The starting design was a nanobody modeled against Capnocytophaga TonB, with CDR2 against a target loop and CDR1, CDR3 and the framework along the neighboring strands. Both the structures and the effects on binding are computational calls, based on how a prediction model judged each interface, and nothing was measured.

Target sequence: MKKYILILLTLLFVGFSYAQTEDKKEKTLEELIPPQFKECENINIPENKRFVCFKERLDKHVRDTFKYPEKAIKKKIVGRVDITFCINTDGTITTISVKAPHKLLENEAKRIIESLPTLIPAKDKDGKPTEVAITYPINFYLL

Starting nanobody: DVQLVESGGGLVQPGGSLRLSCAASESIISKNIMAWYRQGPGEQRELVAVILRSGSTEYADSVKGRFTISRDNAKNMVYLLMSNLRPEDTAVYYCNRVGAEPWGQGTQVTVSS

Modelled complex:
Amino acid sequence: MKKYILILLTLLFVGFSYAQTEDKKEKTLEELIPPQFKECENINIPENKRFVCFKERLDKHVRDTFKYPEKAIKKKIVGRVDITFCINTDGTITTISVKAPHKLLENEAKRIIESLPTLIPAKDKDGKPTEVAITYPINFYLL
Amino acid sequence: DVQLVESGGGLVQPGGSLRLSCAASESIISKNIMAWYRQGPGEQRELVAVILRSGSTEYADSVKGRFTISRDNAKNMVYLLMSNLRPEDTAVYYCNRVGAEPWGQGTQVTVSS
């Protein structure tokens, strides 16, 4: 049975959020092995939980590298940024699009994502590395 | 000196269809992640659809199921087939290689009754 992996990523912070549900079960024509952080490769993780490890490490990277731009703090610039990026066949990252309310937030979101370590790329049904695109939300709120 | 020229826009009624074309001056389509973007009045340019070098495609949620990106590498063309158009699809549509500047002139799509 072939399964599509539908990755719906959302961050629930104060203010704006999108709820995600994993309601795709079944109608799948092709299955990809999802991309991985190297830390997720050597853990005894069931195949169906590999995405959970990937998402948790991606969330951790964003938290660990996040720095609210000082000019954005001074101008009280806030909002949601949606960044779409490709994980290339060699595991490197290419930024595709950044939808942001302000350039200062766009630049920070891009910096965060482009500072990701080289990942283990996704693989197609034949085990060959393939490209995937991911849209990731980053919320900028002042508390 | 790579040029990308968008065409195929116009005025269309809600529910209608259009096919946008993007002509490249050189053989670069298969070597780049290509995308369609749009910019409505007073809005930021936003991603509409992307086609990866592998040929895999992704879409903005607002157009998923209605729009289709495709390419013809031999003709150096990228296309956007837009179906079931809505007034909120009104924008200037741009084609570009991801990460590249400058932008072309774009092609206007207006959806109005």

Numbering is sequential along each chain rather than by an antibody scheme, and all substitutions are in the binder.

In CDR2, R53 hydrogen bonded to target N88 and formed a salt bridge with target E131. The backbones of R53 and S54 also bonded to E131, while L52 lay against target E131 and V132. I33 in CDR1 covered target C86 and T94. Binder L47, V50 and V98 gathered around target I96, with L47 also touching target S97. From the framework, Y37 and Q44 bonded to the target backbone at I96 and A100, and E46 paired with target K99.

## Variant 1: R53H

Modeling suggested that with R53H the binder lost much of its affinity. No reliable pose emerged. Histidine is shorter than arginine and mostly neutral, so it probably could not reproduce the links to target N88 and E131.

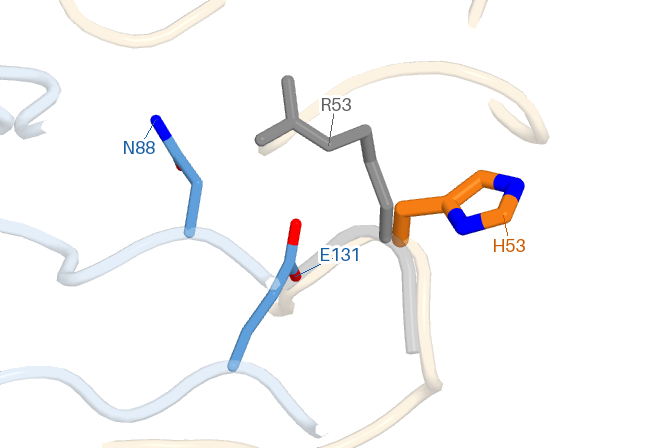
R53H overlaid on the earlier pose near target N88 and E131, with the old side chain gray, the new one orange and target residues blue. The close-ups each come from a single predicted structure, whose polar contacts are dashed; a bond that most other predictions lack is treated as absent in the text.

## Variant 2: L52S/E58I

The predicted effect of L52S/E58I was to weaken binding sharply, and the model could not place the binder with confidence. L52 had packed against target E131 and V132, whereas E58 only grazed target A133. Trading leucine for a small polar serine was the likelier problem, though the pair was not separated.

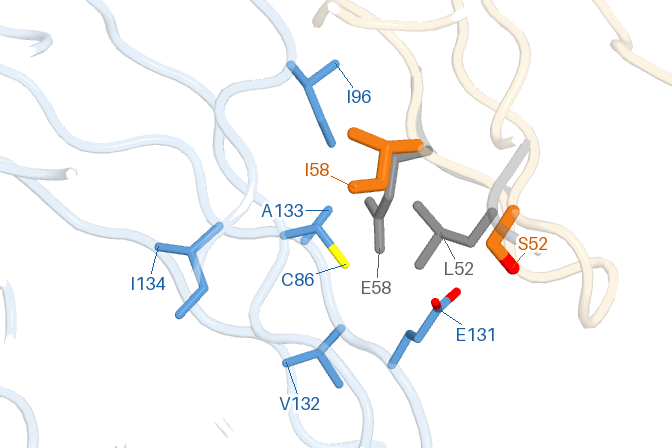
L52S/E58I overlaid on the earlier pose near target C86, I96 and E131 to I134.

## Variant 3: S54Q

The binder with S54Q was a stronger predicted hit than the starting design. Serine had offered only a backbone hydrogen bond to target E131. In a shifted pose, glutamine kept that bond, added hydrogen bonds to target T130 and the E131 backbone, and packed against both residues. Its extra length apparently let it engage more of the loop. This became the best design so far.

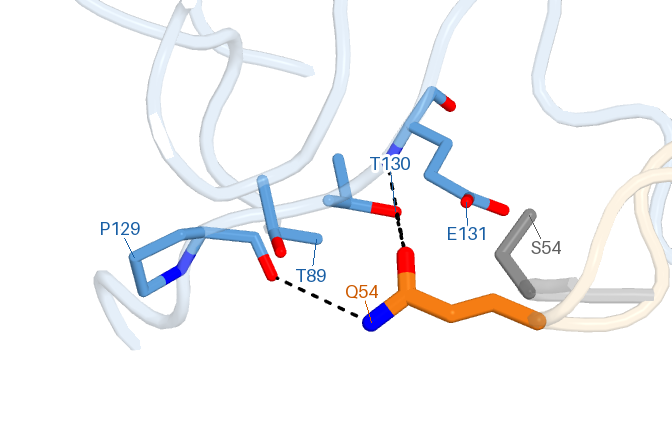
S54Q near target T89 and P129 to E131, with the old binder overlaid on the new pose.

## Variant 4: I33Y/Q54W

Predicted binding worsened greatly with I33Y/Q54W, and there was no trustworthy pose. Tyrosine may have crowded target C86 and T94, where isoleucine had fitted, and tryptophan may have been too bulky for the T130/E131 loop. Either could have been responsible, and S54Q stayed the best design so far.

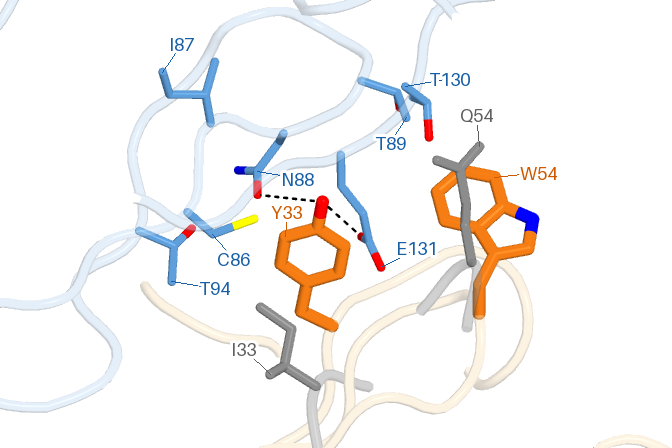
I33Y/Q54W near target C86 to T89, T94, T130 and E131.

## Variant 5: L52M

Upon L52M, the modeled binder lost affinity. Leucine had been touching target C86, E131 and V132. Methionine kept C86 and E131 but exchanged V132 for target L6 and I96. The pose moved, and binder Q54 lost its bond to the E131 backbone. Leucine's branched shape may have positioned CDR2 better than a flexible, straight chain.

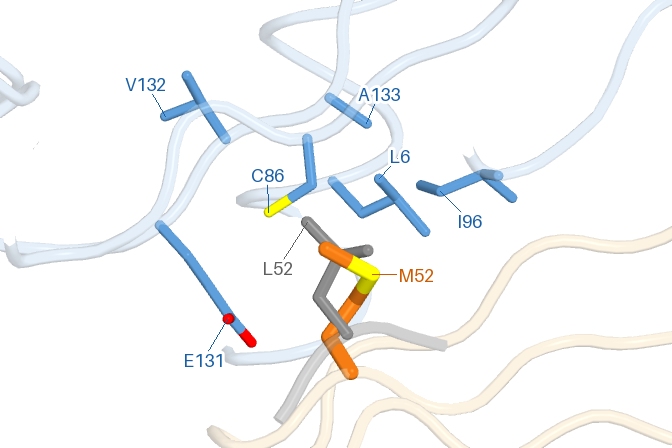
L52M near target L6, C86, I96 and E131 to A133.

## Variant 6: L52I/S56A

What L52I/S56A did to predicted binding was weaken it severely, leaving no dependable pose. S56 had only brushed target E131, so suspicion fell on position 52. Isoleucine branches closer to the backbone than leucine and may have fitted poorly against target C86, E131 and V132, but S56A could also have contributed.

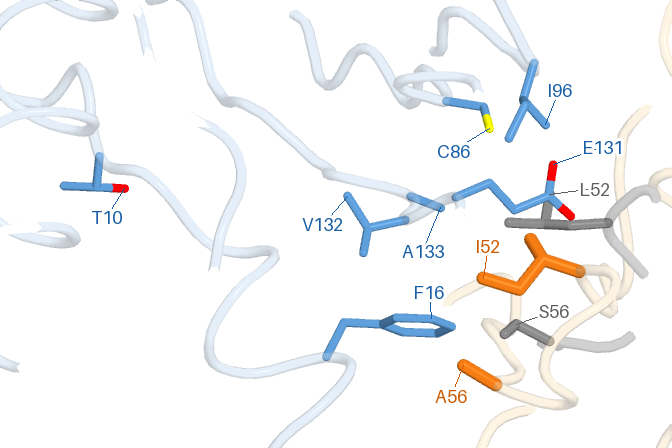
L52I/S56A with target residues including C86, I96 and E131 to A133.

## Variant 7: S56M

With S56M, the binder was predicted to be comparable to the best design so far. Serine had skimmed target E131, and methionine, in a shifted pose, merely skimmed target L32 and E131. The position seemed too peripheral for added hydrophobic bulk to help, and the substitution was not kept.

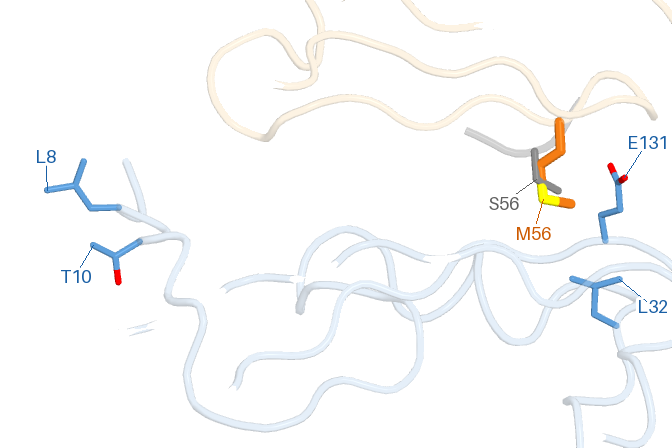
S56M near target L8, T10, L32 and E131.

## Variant 8: G55I

Computed binding worsened with G55I. The pose shifted, but neither residue consistently touched the target, so the contacts did not explain the result. Glycine can adopt backbone angles that isoleucine cannot, and the CDR2 turn may have needed that freedom.

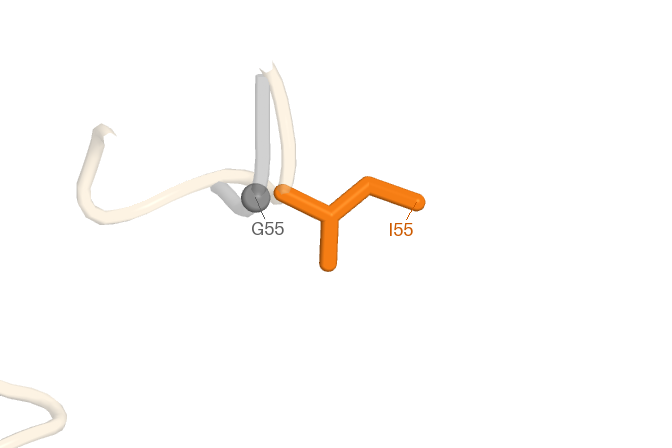
G55I, with the old binder overlaid on the new pose and no target residue close enough to draw.

## Variant 9: R53H on the S54Q background

Modeling indicated that R53H, now alongside Q54, cost the binder a great deal of affinity. This time there was a pose to inspect, somewhat shifted. Histidine still packed against target E131 and hydrogen bonded to it, but the salt bridge and the bond to target N88 were gone. Binder L52 also lost target V132. Holding E131 alone apparently did not replace arginine's reach across to N88.

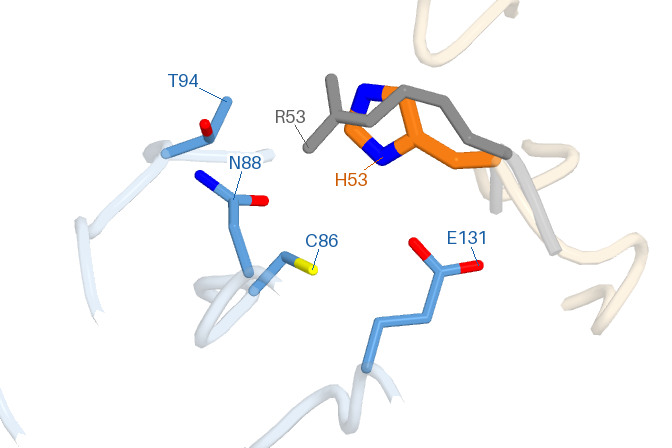
R53H near target C86, N88, T94 and E131.

## Variant 10: L52Y/Q54F

L52Y/Q54F was predicted to weaken binding drastically, and the model settled on no convincing pose. Tyrosine may have overfilled leucine's place against target C86, E131 and V132, while phenylalanine could not supply glutamine's side-chain hydrogen bonds to the target loop. Their separate effects were unknown.

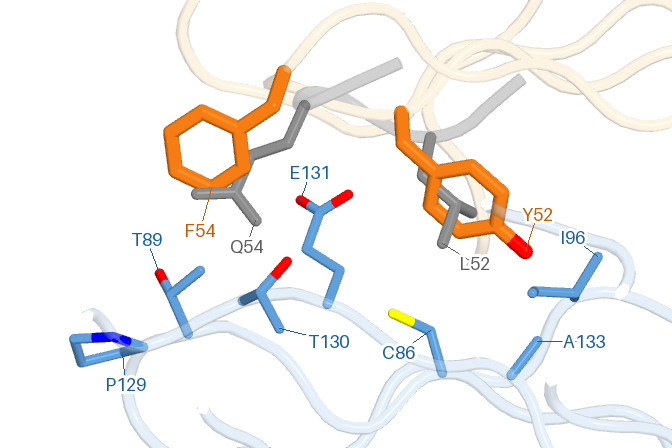
L52Y/Q54F with target residues including C86, I96, T130 and E131.

## Variant 11: V50I

The V50I binder was a weaker predicted hit than the best design so far. Both side chains packed against target I96, so the contacts showed no obvious loss. The pose did move, suggesting that even one extra carbon could disturb a snug fit.

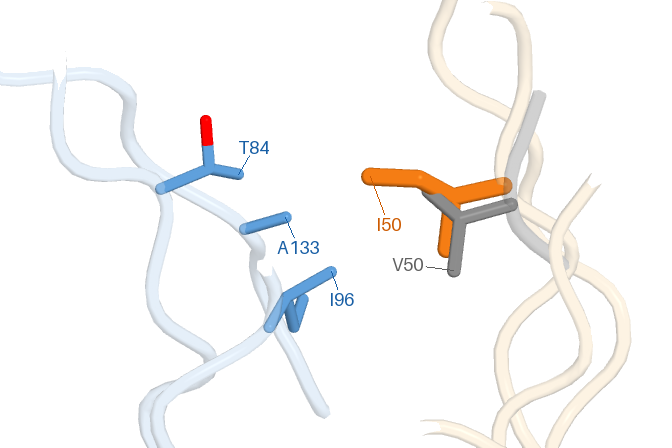
V50I near target T84, I96 and A133.

## Variant 12: R53I/Q54L

Modeled binding declined with R53I/Q54L. I53 kept only the backbone bond to target E131, giving up the packing, the salt bridge and the bond to target N88. L54 lacked glutamine's side-chain hydrogen bonds but packed against target T89, T130 and E131 and kept its own backbone bond. As the pose shifted, binder L52 lost target V132. Position 53 looked the more damaged, although neither substitution was isolated.

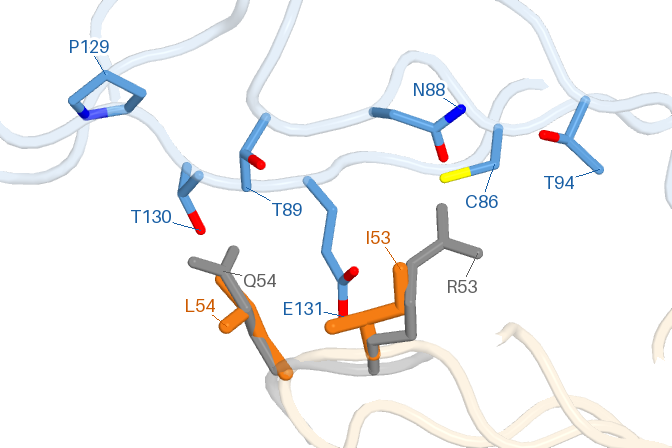
R53I/Q54L with target residues including N88, T89, T130 and E131.

## Variant 13: L52Y/Y59K

With L52Y/Y59K, modeling pointed to a large loss of affinity and gave no reliable pose. Y59 had made no lasting target contact, whereas L52 sat within the interface. Together with variant 10, this suggested that tyrosine did not suit position 52, though it was never tried alone.

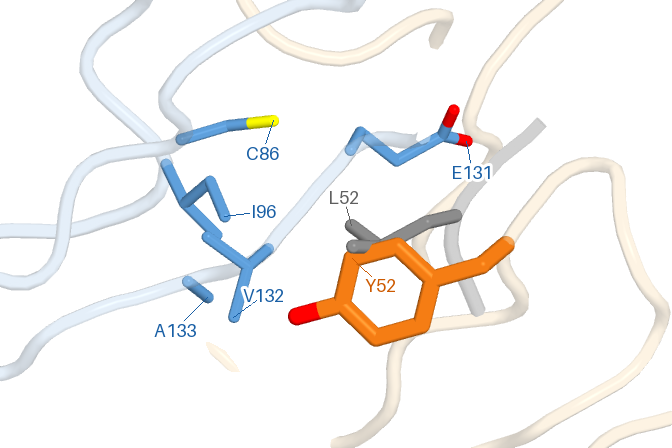
L52Y near target C86, I96 and E131 to A133.

## Variant 14: I33N

The computed effect of I33N was much weaker binding. Isoleucine had packed against target C86 and T94, while polar asparagine made only glancing contact with target C86, N88 and E131. In the shifted pose, binder Y37 regained its bond to the target I96 backbone, but R53 lost its bond to N88 and its backbone bond to E131, and Q54 lost its bond to target T130. Hydrophobic packing at position 33 therefore seemed to hold CDR2 in place too.

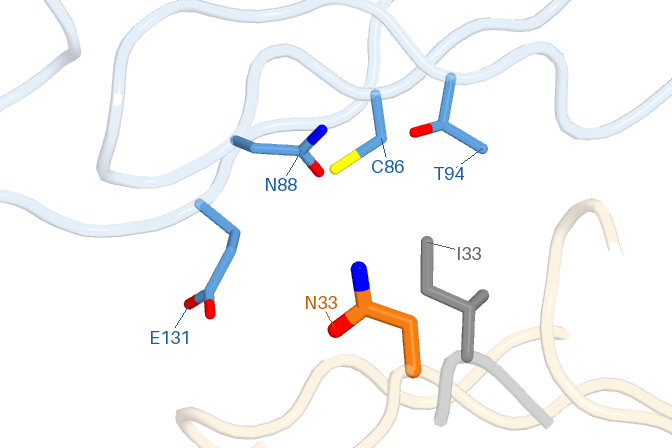
I33N near target C86, N88, T94 and E131.

## Variant 15: V50G

The binder carrying V50G was predicted to be weaker than the best design so far. Removing the side chain removed its packing against target I96, the pose shifted, and binder Q54 lost its bond to target T130. With both isoleucine and glycine faring worse, valine seemed to be the size this spot preferred.

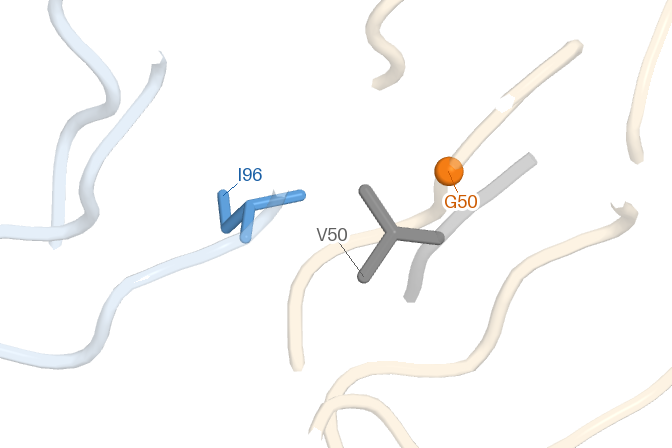
V50G near target I96.

## Variant 16: E58L

Predicted binding improved with E58L. Glutamate had lightly touched target L9 and T135, and after a shift in pose leucine lightly touched target T84 and A133. Such faint contacts explained little, though a nonpolar side chain may have been easier to place beside these uncharged residues than a carboxylate. S54Q/E58L became the best design so far.

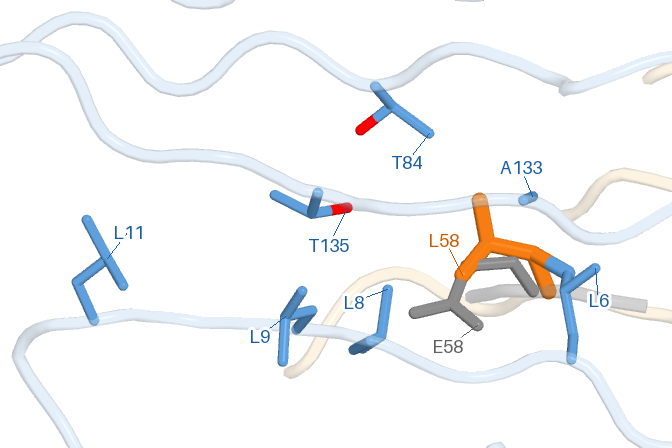
E58L with target residues including L9, T84, A133 and T135.

## Variant 17: I29L/Q54L

Modeling suggested that the binder gained affinity upon I29L/Q54L. Position 29 in CDR1 had no persistent target contact before or after. L54 gave up glutamine's side-chain hydrogen bonds but kept the packing against target T130 and E131 and the backbone bond to E131. The pose shifted, and binder L58 now packed against target A133, while R53 lost its packing and salt bridge with E131.

That salt bridge thus appeared dispensable. Neither substitution could be credited alone, but leucine was evidently tolerated at 54, pointing toward R53I as the problem in variant 12. Both substitutions were carried forward.

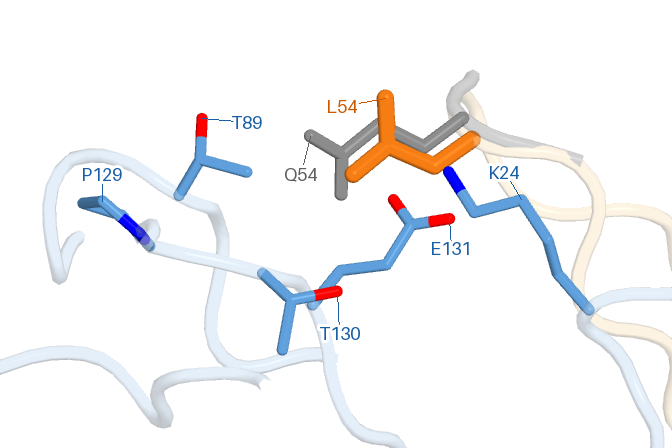
Q54L near target K24, T89 and P129 to E131.

## Variant 18: I33A/L58E

I33A/L58E was predicted to weaken binding greatly. The binder moved to a different pose, with A33 against target E70 and E58 just reaching target I73 and K74. Losing the hydrophobic contacts with target C86, T94 and A133 together probably left too little to hold the original site. The pair was not kept.

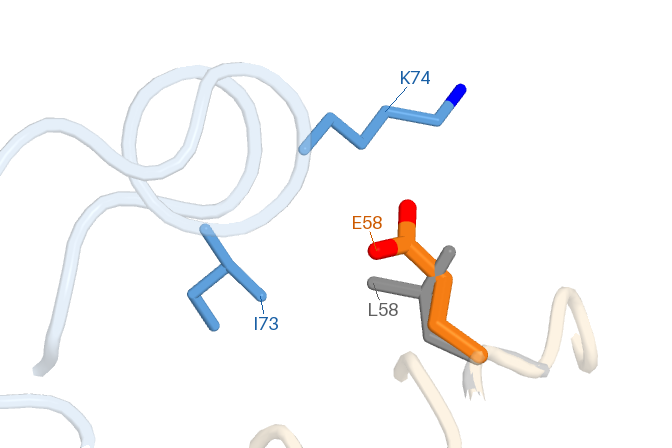
L58E near target I73 and K74, with the old binder overlaid on the new pose.

## The final design and the target's preferences

The best design overall came from variant 17 and carried I29L/S54L/E58L relative to the start. Its predicted binding was far better than the starting design's, and its interface was modeled with confidence.

Final nanobody: DVQLVESGGGLVQPGGSLRLSCAASESILSKNIMAWYRQGPGEQRELVAVILRLGSTLYADSVKGRFTISRDNAKNMVYLLMSNLRPEDTAVYYCNRVGAEPWGQGTQVTVSS

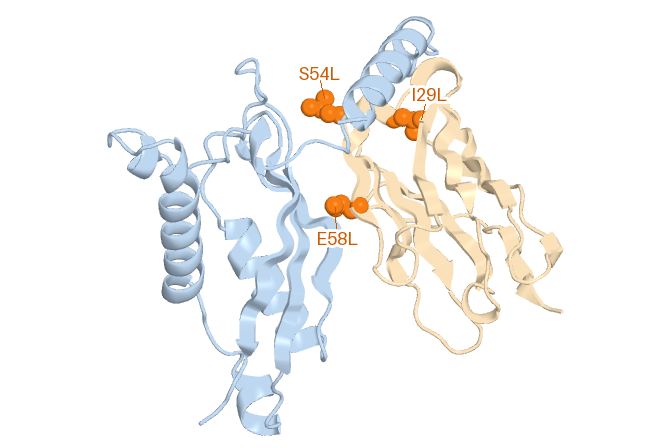
The final complex, with the target pale blue, the binder pale orange and side chains that differ from the start as orange spheres.

The predictions favored aliphatic side chains of closely matched size over the target's strands: binder I33 on target C86 and T94, V50 and V98 on target I96, and L58 on target A133. V98 was never varied, so its role rested on contacts alone.

At the target loop, they favored L52 against E131, with the backbones of binder positions 53 and 54 hydrogen bonded to that same residue. Position 53 did best as arginine, whose bond to target N88 persisted even when the salt bridge did not. Position 54 suited a side chain long enough to lie along target T130 and E131, either glutamine or, in the final combination, leucine.

The predictions argued against a polar residue at binder position 33, resizing V50, replacing L52 or R53, putting isoleucine in place of G55, and leaving glutamate at 58. Aromatic residues at 33, 52 and 54 also fared badly, though they appeared only in paired substitutions.